Interviewer: The surface this nanobody covers spans helices, strands and loops of a ribosomal protein S18 acetylase RimI-like enzyme from Micromonosporaceae.

The target sequence is: MVTIRAERIEDADAIAGNHIAAWRVAYQGMIPDDVLDALDPAEWAQRRRAGFGAAARPAALVAVDDRDVPVGHVMTGSYRVDQDPERQESSIGEIWAIYCHPDQWGRGTGKALIEAGLAALPQSVVRLWVLADNLRARRFYERNGLHPDGTTALWTPRGSDVSLPEVRYAIVR

The starting nanobody is: QLQLVESGGGLVQAGGSMRLSCAASRNFDFELMGWHRQAPGKQRELVAKIFRGEITYADSVKGRFTISRDNTKNTVYLQMNSLKVEDTAVYYCAAASKKFPDFYWGQGTQVTVSS

In silico complex, binder last:
Amino acid sequence: MVTIRAERIEDADAIAGNHIAAWRVAYQGMIPDDVLDALDPAEWAQRRRAGFGAAARPAALVAVDDRDVPVGHVMTGSYRVDQDPERQESSIGEIWAIYCHPDQWGRGTGKALIEAGLAALPQSVVRLWVLADNLRARRFYERNGLHPDGTTALWTPRGSDVSLPEVRYAIVR
Amino acid sequence: QLQLVESGGGLVQAGGSMRLSCAASRNFDFELMGWHRQAPGKQRELVAKIFRGEITYADSVKGRFTISRDNTKNTVYLQMNSLKVEDTAVYYCAAASKKFPDFYWGQGTQVTVSS
């Protein structure tokens, strides 16, 4: 059973580890293996600590186990027009990131995170982006009331020349 | 630790030029790098940015300022020409990526344009 709470700066190592673990399972066969193998949890944790408390930073909630150890997180904010972090449209919400450790999959942790993320956003329209080939994540969003809205984009992972299609999902509530 | 380090600020007379630099302390591929400024008593505002290769300027600086980026050095530059007293502000370097959504800000560098 997980509890949802606000992120603390001390969560950075656990969040980074969970995030990378989720990427390595979810994006196998999509993101090149050499890119996934090069991911560095210490680097990701340090970037997260460096940004903690910044005014423009999206809000973060964490899912924690019964020992208060993070097993997942969700980040929410205003919608990023053209995926540009500096062109935010405050009338539309966005889930900027949602990940949990693969050991938590199928246990309700993802549902707890997305429900908390949607509850934290005041906007009636909330959007997110998901890789077109990530069928597991797409089914998860659909079970939680989000649907493709007809908009797509390309993403090139850092350290790669591979372009991956993304689909935008939305919920109107 | 990843840091953004600005350099090049100072005092300049109106009509003059100045070049700001901002370097990331470690090699890190940012989709967005740019400059914001905050004048006394005003909100921080965008000056110029490069996002996925596309350049944007604030209307107030268009034609006078030029942003450029050296990806081999993780450095962004702001060339400021035809400076006006109204350009007086603290200038902040900014960097961000989509998939790691935290913003990074430098400490700021003071630019003072005297008449």

What does that surface offer?

Designer: It mixes aromatic side chains, such as the target's W23, W44 and W96, with charged ones, such as its R47, E86 and R158. Numbering runs sequentially along each chain, without an antibody scheme. Every structure and every effect on binding here comes from computational prediction rather than measurement.

Interviewer: What happens with L32→Y, in the binder's CDR1?

Designer: The starting design has no reliable placement on the target, so the leucine's contacts are unknown. The change is predicted to be deleterious. With the variant's placement also uncertain, no contact explains why.

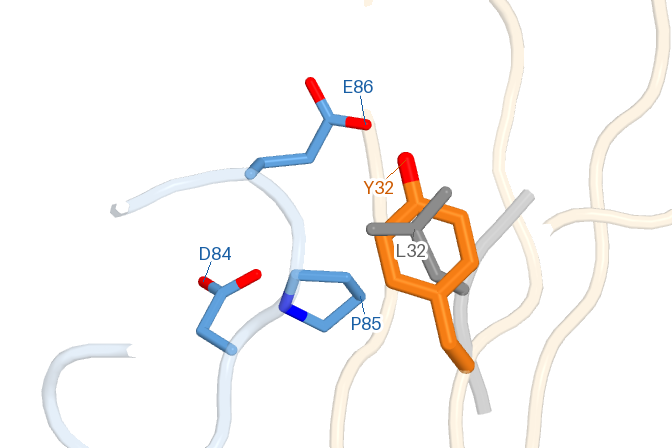
L32→Y is shown with the old side chain gray, the new one orange, and target D84, P85 and E86 blue. In every panel, a dashed line is a polar contact in that particular model; only those that persist from model to model count as bonds in the text.

Interviewer: And F28→L + A96→P, in CDR1 and CDR3?

Designer: Neither original residue has known partners. Together the changes are predicted to diminish binding. The pose stays unresolved, and the effects of losing a ring and constraining the backbone cannot be separated.

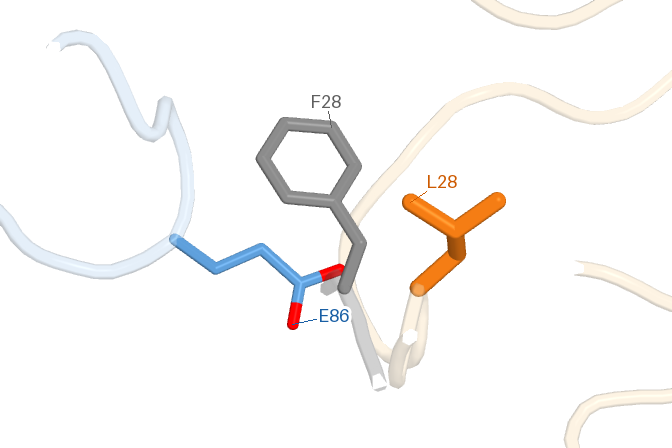
F28→L appears with target E86, the old binder laid onto the new pose.

Interviewer: How about L32→P + F51→W?

Designer: Contacts are undefined for both, in CDR1 and CDR2 respectively. The pair is predicted to be deleterious, again without a dependable pose to interpret.

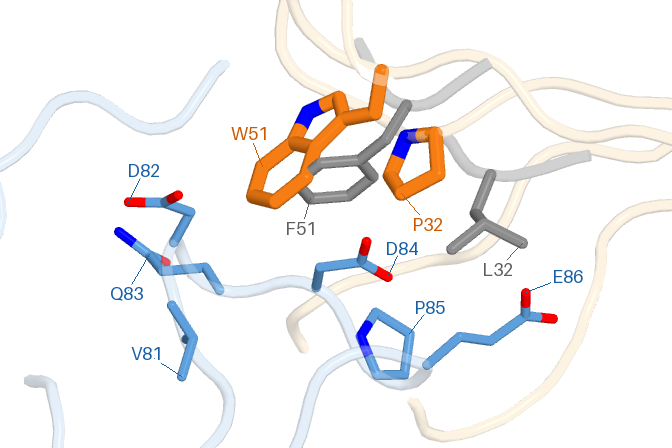
L32→P and F51→W appear with target V81 through E86.

Interviewer: What does K49→Y do?

Designer: It exchanges a CDR2 lysine, whose partners are unclear, for an uncharged ring. This is predicted to diminish binding. The charge may matter, but the uncertain pose cannot show that. The start remains the running best.

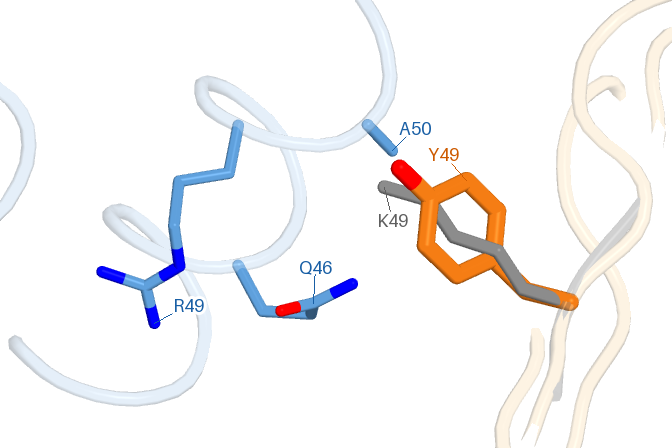
K49→Y appears with target Q46, R49 and A50, the old binder laid onto the new pose.

Interviewer: And F100→P, in CDR3?

Designer: The phenylalanine has no assignable contacts either. Proline is predicted to boost binding, and this variant becomes the running best. The binder now takes a defined position, with P100 against R47 on a target helix. Proline restricts the backbone, so it may hold CDR3 in a shape that fits, though shedding a bulky ring could also help.

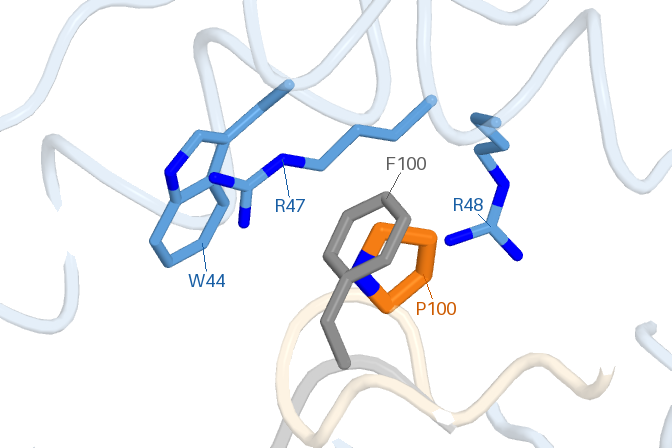
F100→P is drawn with target W44, R47 and R48.

Interviewer: On that background, what about L32→H?

Designer: L32 rests against P85 and E86 in a target loop. Histidine is predicted to be deleterious, and the placement becomes uncertain. A polar ring probably suits the target proline's hydrocarbon surface less well than leucine does.

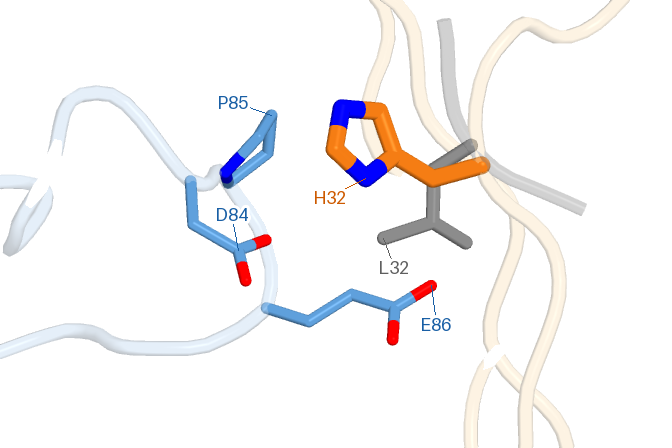
L32→H is drawn with target D84, P85 and E86.

Interviewer: How does F51→Y + D102→N fare?

Designer: F51 lies along target Q83, D84 and P85, while D102 in CDR3 just grazes target R47. The pair is predicted to diminish binding sharply, leaving no clear pose. Either the added hydroxyl or the lost negative charge could be responsible.

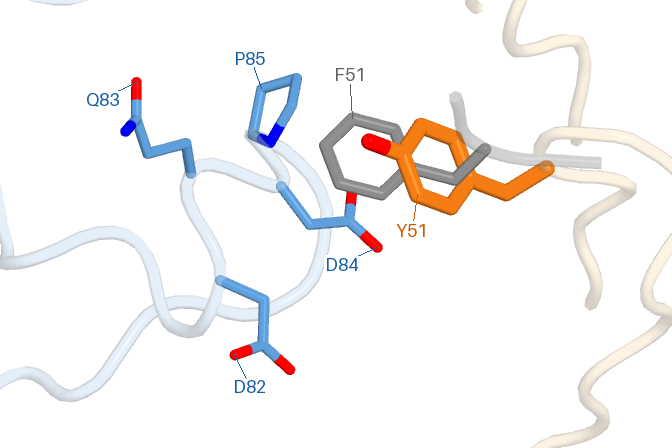
F51→Y appears with target D82, Q83, D84 and P85.

Interviewer: And F30→I + P100→S?

Designer: F30 in CDR1 brushes target R158, and P100 sits against target R47. This variant is predicted to be strongly deleterious and cannot be placed reliably. Serine may loosen CDR3, which fits the earlier gain from proline, but the isoleucine could contribute too.

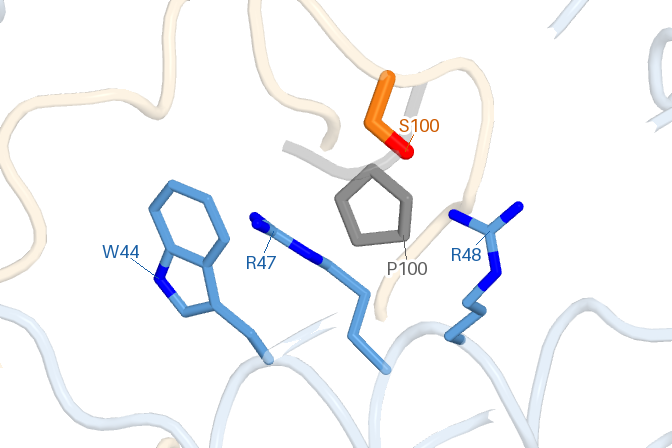
P100→S appears with target W44, R47 and R48.

Interviewer: What about the neighboring change, P101→K?

Designer: P101 nestles against M75 and W96 on the target's strands. Lysine is predicted to diminish binding greatly, and its contacts are unresolved. That hydrophobic patch likely prefers a compact nonpolar ring to a long, charged side chain that is costly to take out of water.

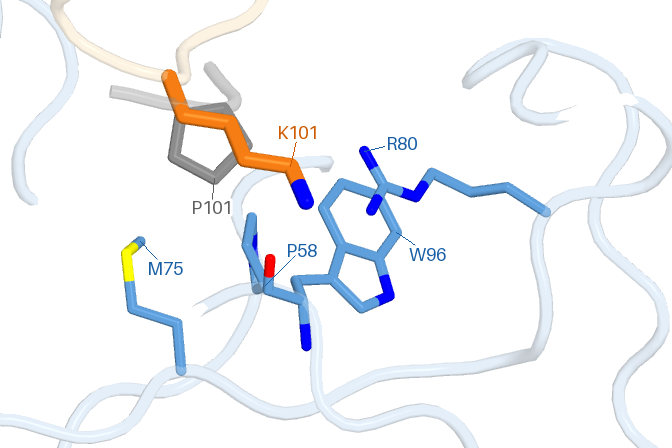
P101→K appears with target P58, M75, R80 and W96, the variant laid onto the earlier pose.

Interviewer: Back in CDR1, what of R26→K + F30→Y?

Designer: R26 hydrogen-bonds to target Q46, and F30 has its light contact with target R158. The combination is predicted to be roughly neutral, so the running best stands. K26 only skims Q46, Y30 has no consistent partner, and binder R69 no longer sits near the like-charged R158. Less repulsion may offset the weakened contacts, or they may simply matter little.

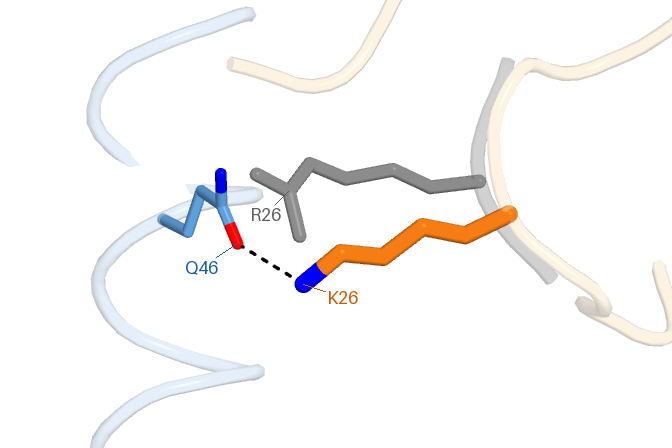
R26→K is shown with target Q46.

Interviewer: What happens with K98→F + K99→Q?

Designer: In CDR3, K98 lightly meets target Q83, W155 and E166, while K99 lies against target W23 and W155. Replacing both is predicted to be highly deleterious, and the pose loses definition. Lysine can pair with acids and interact favorably with aromatic faces, so the lost charges plausibly matter, though neither position is isolated.

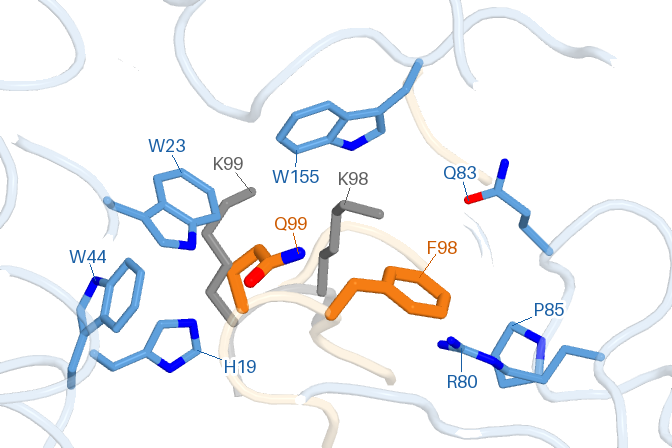
K98→F and K99→Q appear with target H19, W23, W44, R80, Q83, P85 and W155.

Interviewer: And D102→V alone?

Designer: The aspartate makes only marginal contact with target R47. Valine is predicted to diminish binding severely, with no trustworthy pose. So slight a contact doesn't explain this, but attraction between the acid and the target's R47 and R48 might.

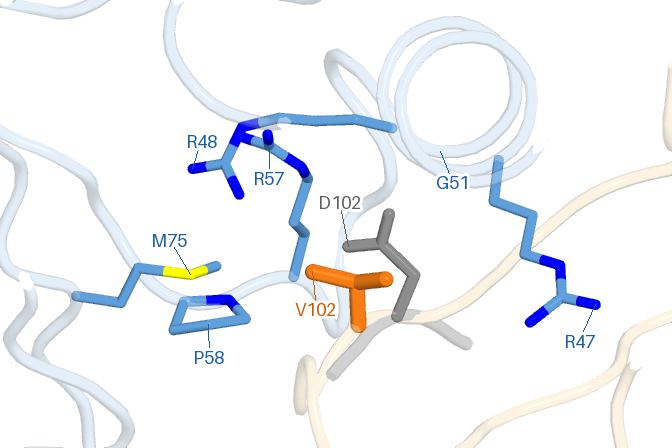
D102→V is drawn with target R47, R48, G51, R57, P58 and M75.

Interviewer: How about D29→G + L32→I?

Designer: D29 in CDR1 lies against target R158 and forms a salt bridge with it, and L32 covers target P85 and E86. The pair is predicted to be deleterious. G29 hardly reaches R158, and I32 keeps only P85. Binder H36 loses its packing with target E86, as does binder F51 with target Q83 and P85, although binder K98 gains a backbone hydrogen bond to target R80. Both the missing bridge and the looser fit along the loop may contribute.

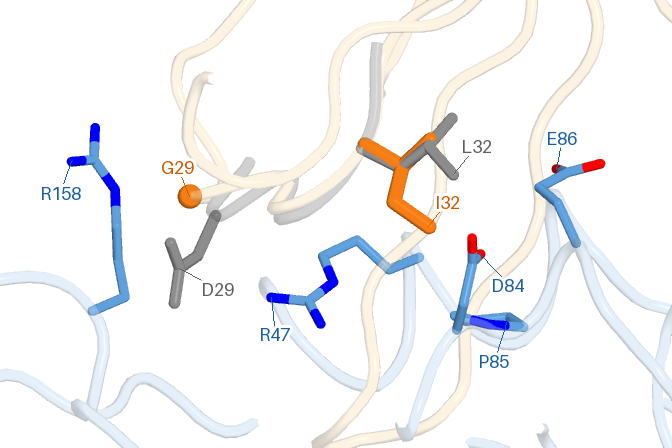
D29→G and L32→I appear with target R47, D84, P85, E86 and R158.

Interviewer: What does D102→K do?

Designer: It reverses the charge of the aspartate at the edge of target R47. That is predicted to be strongly deleterious, and no settled pose emerges. Repulsion is plausible, but uncharged valine also fares badly, so losing the acid is the likelier common cause. The running best still carries only F100→P.

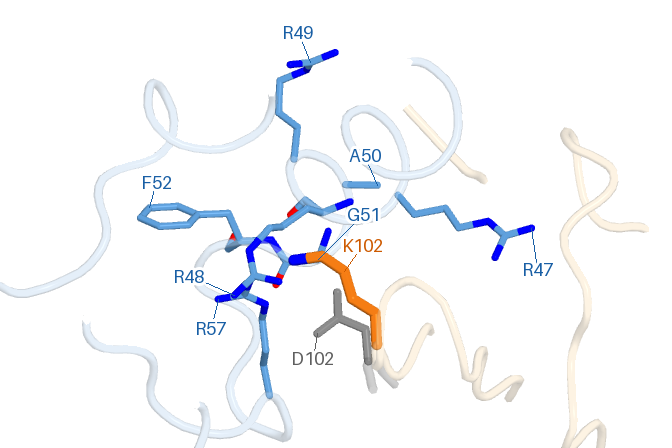
D102→K appears with target R47 through F52 and R57, the variant laid onto the earlier pose.

Interviewer: And S97→D?

Designer: This CDR3 serine has no regular partner on the target. Aspartate is predicted to boost binding greatly and joins the running best. D97 rests against target R158, probably drawn by its opposite charge. Binder Q1, F30 and L46 gain packing with target E43, R158 and E86, respectively. Meanwhile binder F28 loses its packing with target E43 and R47, and binder H36 with E86, so the benefit may involve a wider adjustment.

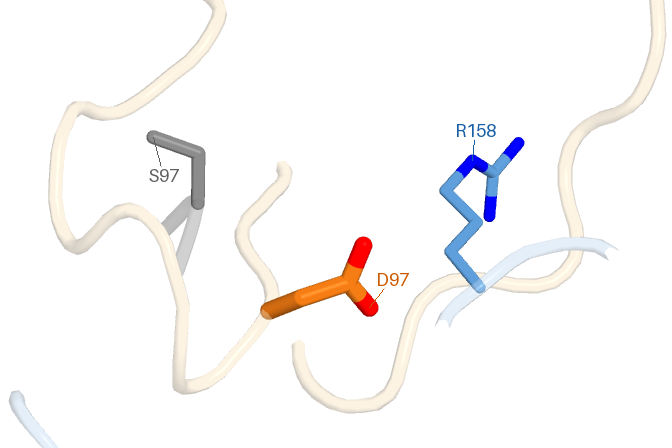
S97→D is shown with target R158.

Interviewer: What about N27→E + F103→Y?

Designer: N27 in CDR1 has a backbone hydrogen bond to target R158, and F103 in CDR3 leans on target P85 and E86. The pair is predicted to be beneficial and is carried forward. E27 has no lasting contact, while Y103 stays on P85 and hydrogen-bonds to E86. Binder P100 gains a backbone hydrogen bond to target R47, and binder D97 loses its packing with R158, though a salt bridge links them. Tyrosine's hydroxyl is an appealing explanation, but neither change appears alone.

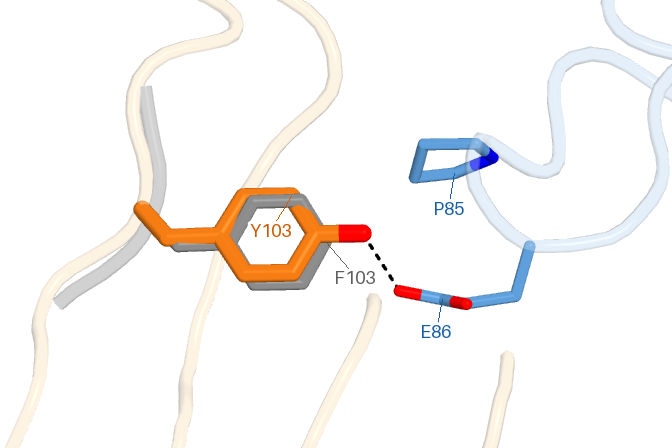
F103→Y is shown with target P85 and E86.

Interviewer: Which design is best overall?

Designer: The one carrying N27→E + S97→D + F100→P + F103→Y. It is predicted to bind far better than the start, with a confidently modelled interface.

Its sequence is: QLQLVESGGGLVQAGGSMRLSCAASREFDFELMGWHRQAPGKQRELVAKIFRGEITYADSVKGRFTISRDNTKNTVYLQMNSLKVEDTAVYYCAAADKKPPDYYWGQGTQVTVSS

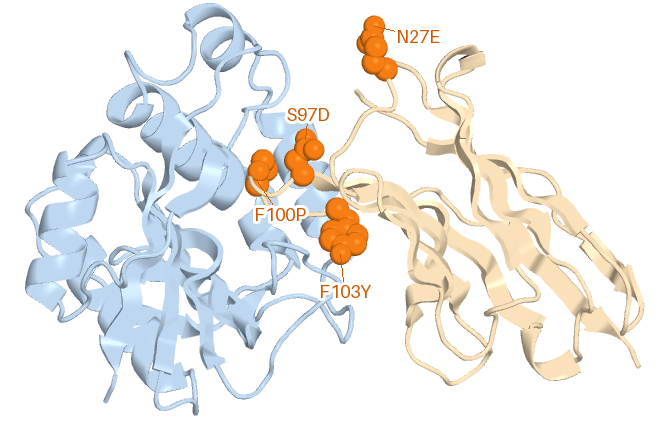
The whole final complex shows the target pale blue, the binder pale orange, and side chains differing from the start as orange spheres.

Interviewer: So what does this target want from a binder?

Designer: The predictions favor a CDR3 with compact prolines flanked by complementary charges. Binder P100 fits against target W44 and R47, and P101 against target M75 and W96. Acids at binder positions 97 and 102 form salt bridges with target R158 and R48, respectively. The binder's K98 and K99 both pair with target E166 while lying against tryptophans.

Along the target loop from Q83 to E86, the favored binder offers leucine at 32, phenylalanine at 51, tyrosine at 103, and a lysine at 49 that pairs with target D84. Support for positions 51, 98, 99 and 103 is less direct, since they change only in combination.

The predictions argue against removing or reversing the charge at 102, placing lysine on the hydrophobic patch at 101, putting tyrosine at 49, or trading the leucine at 32 for a polar ring.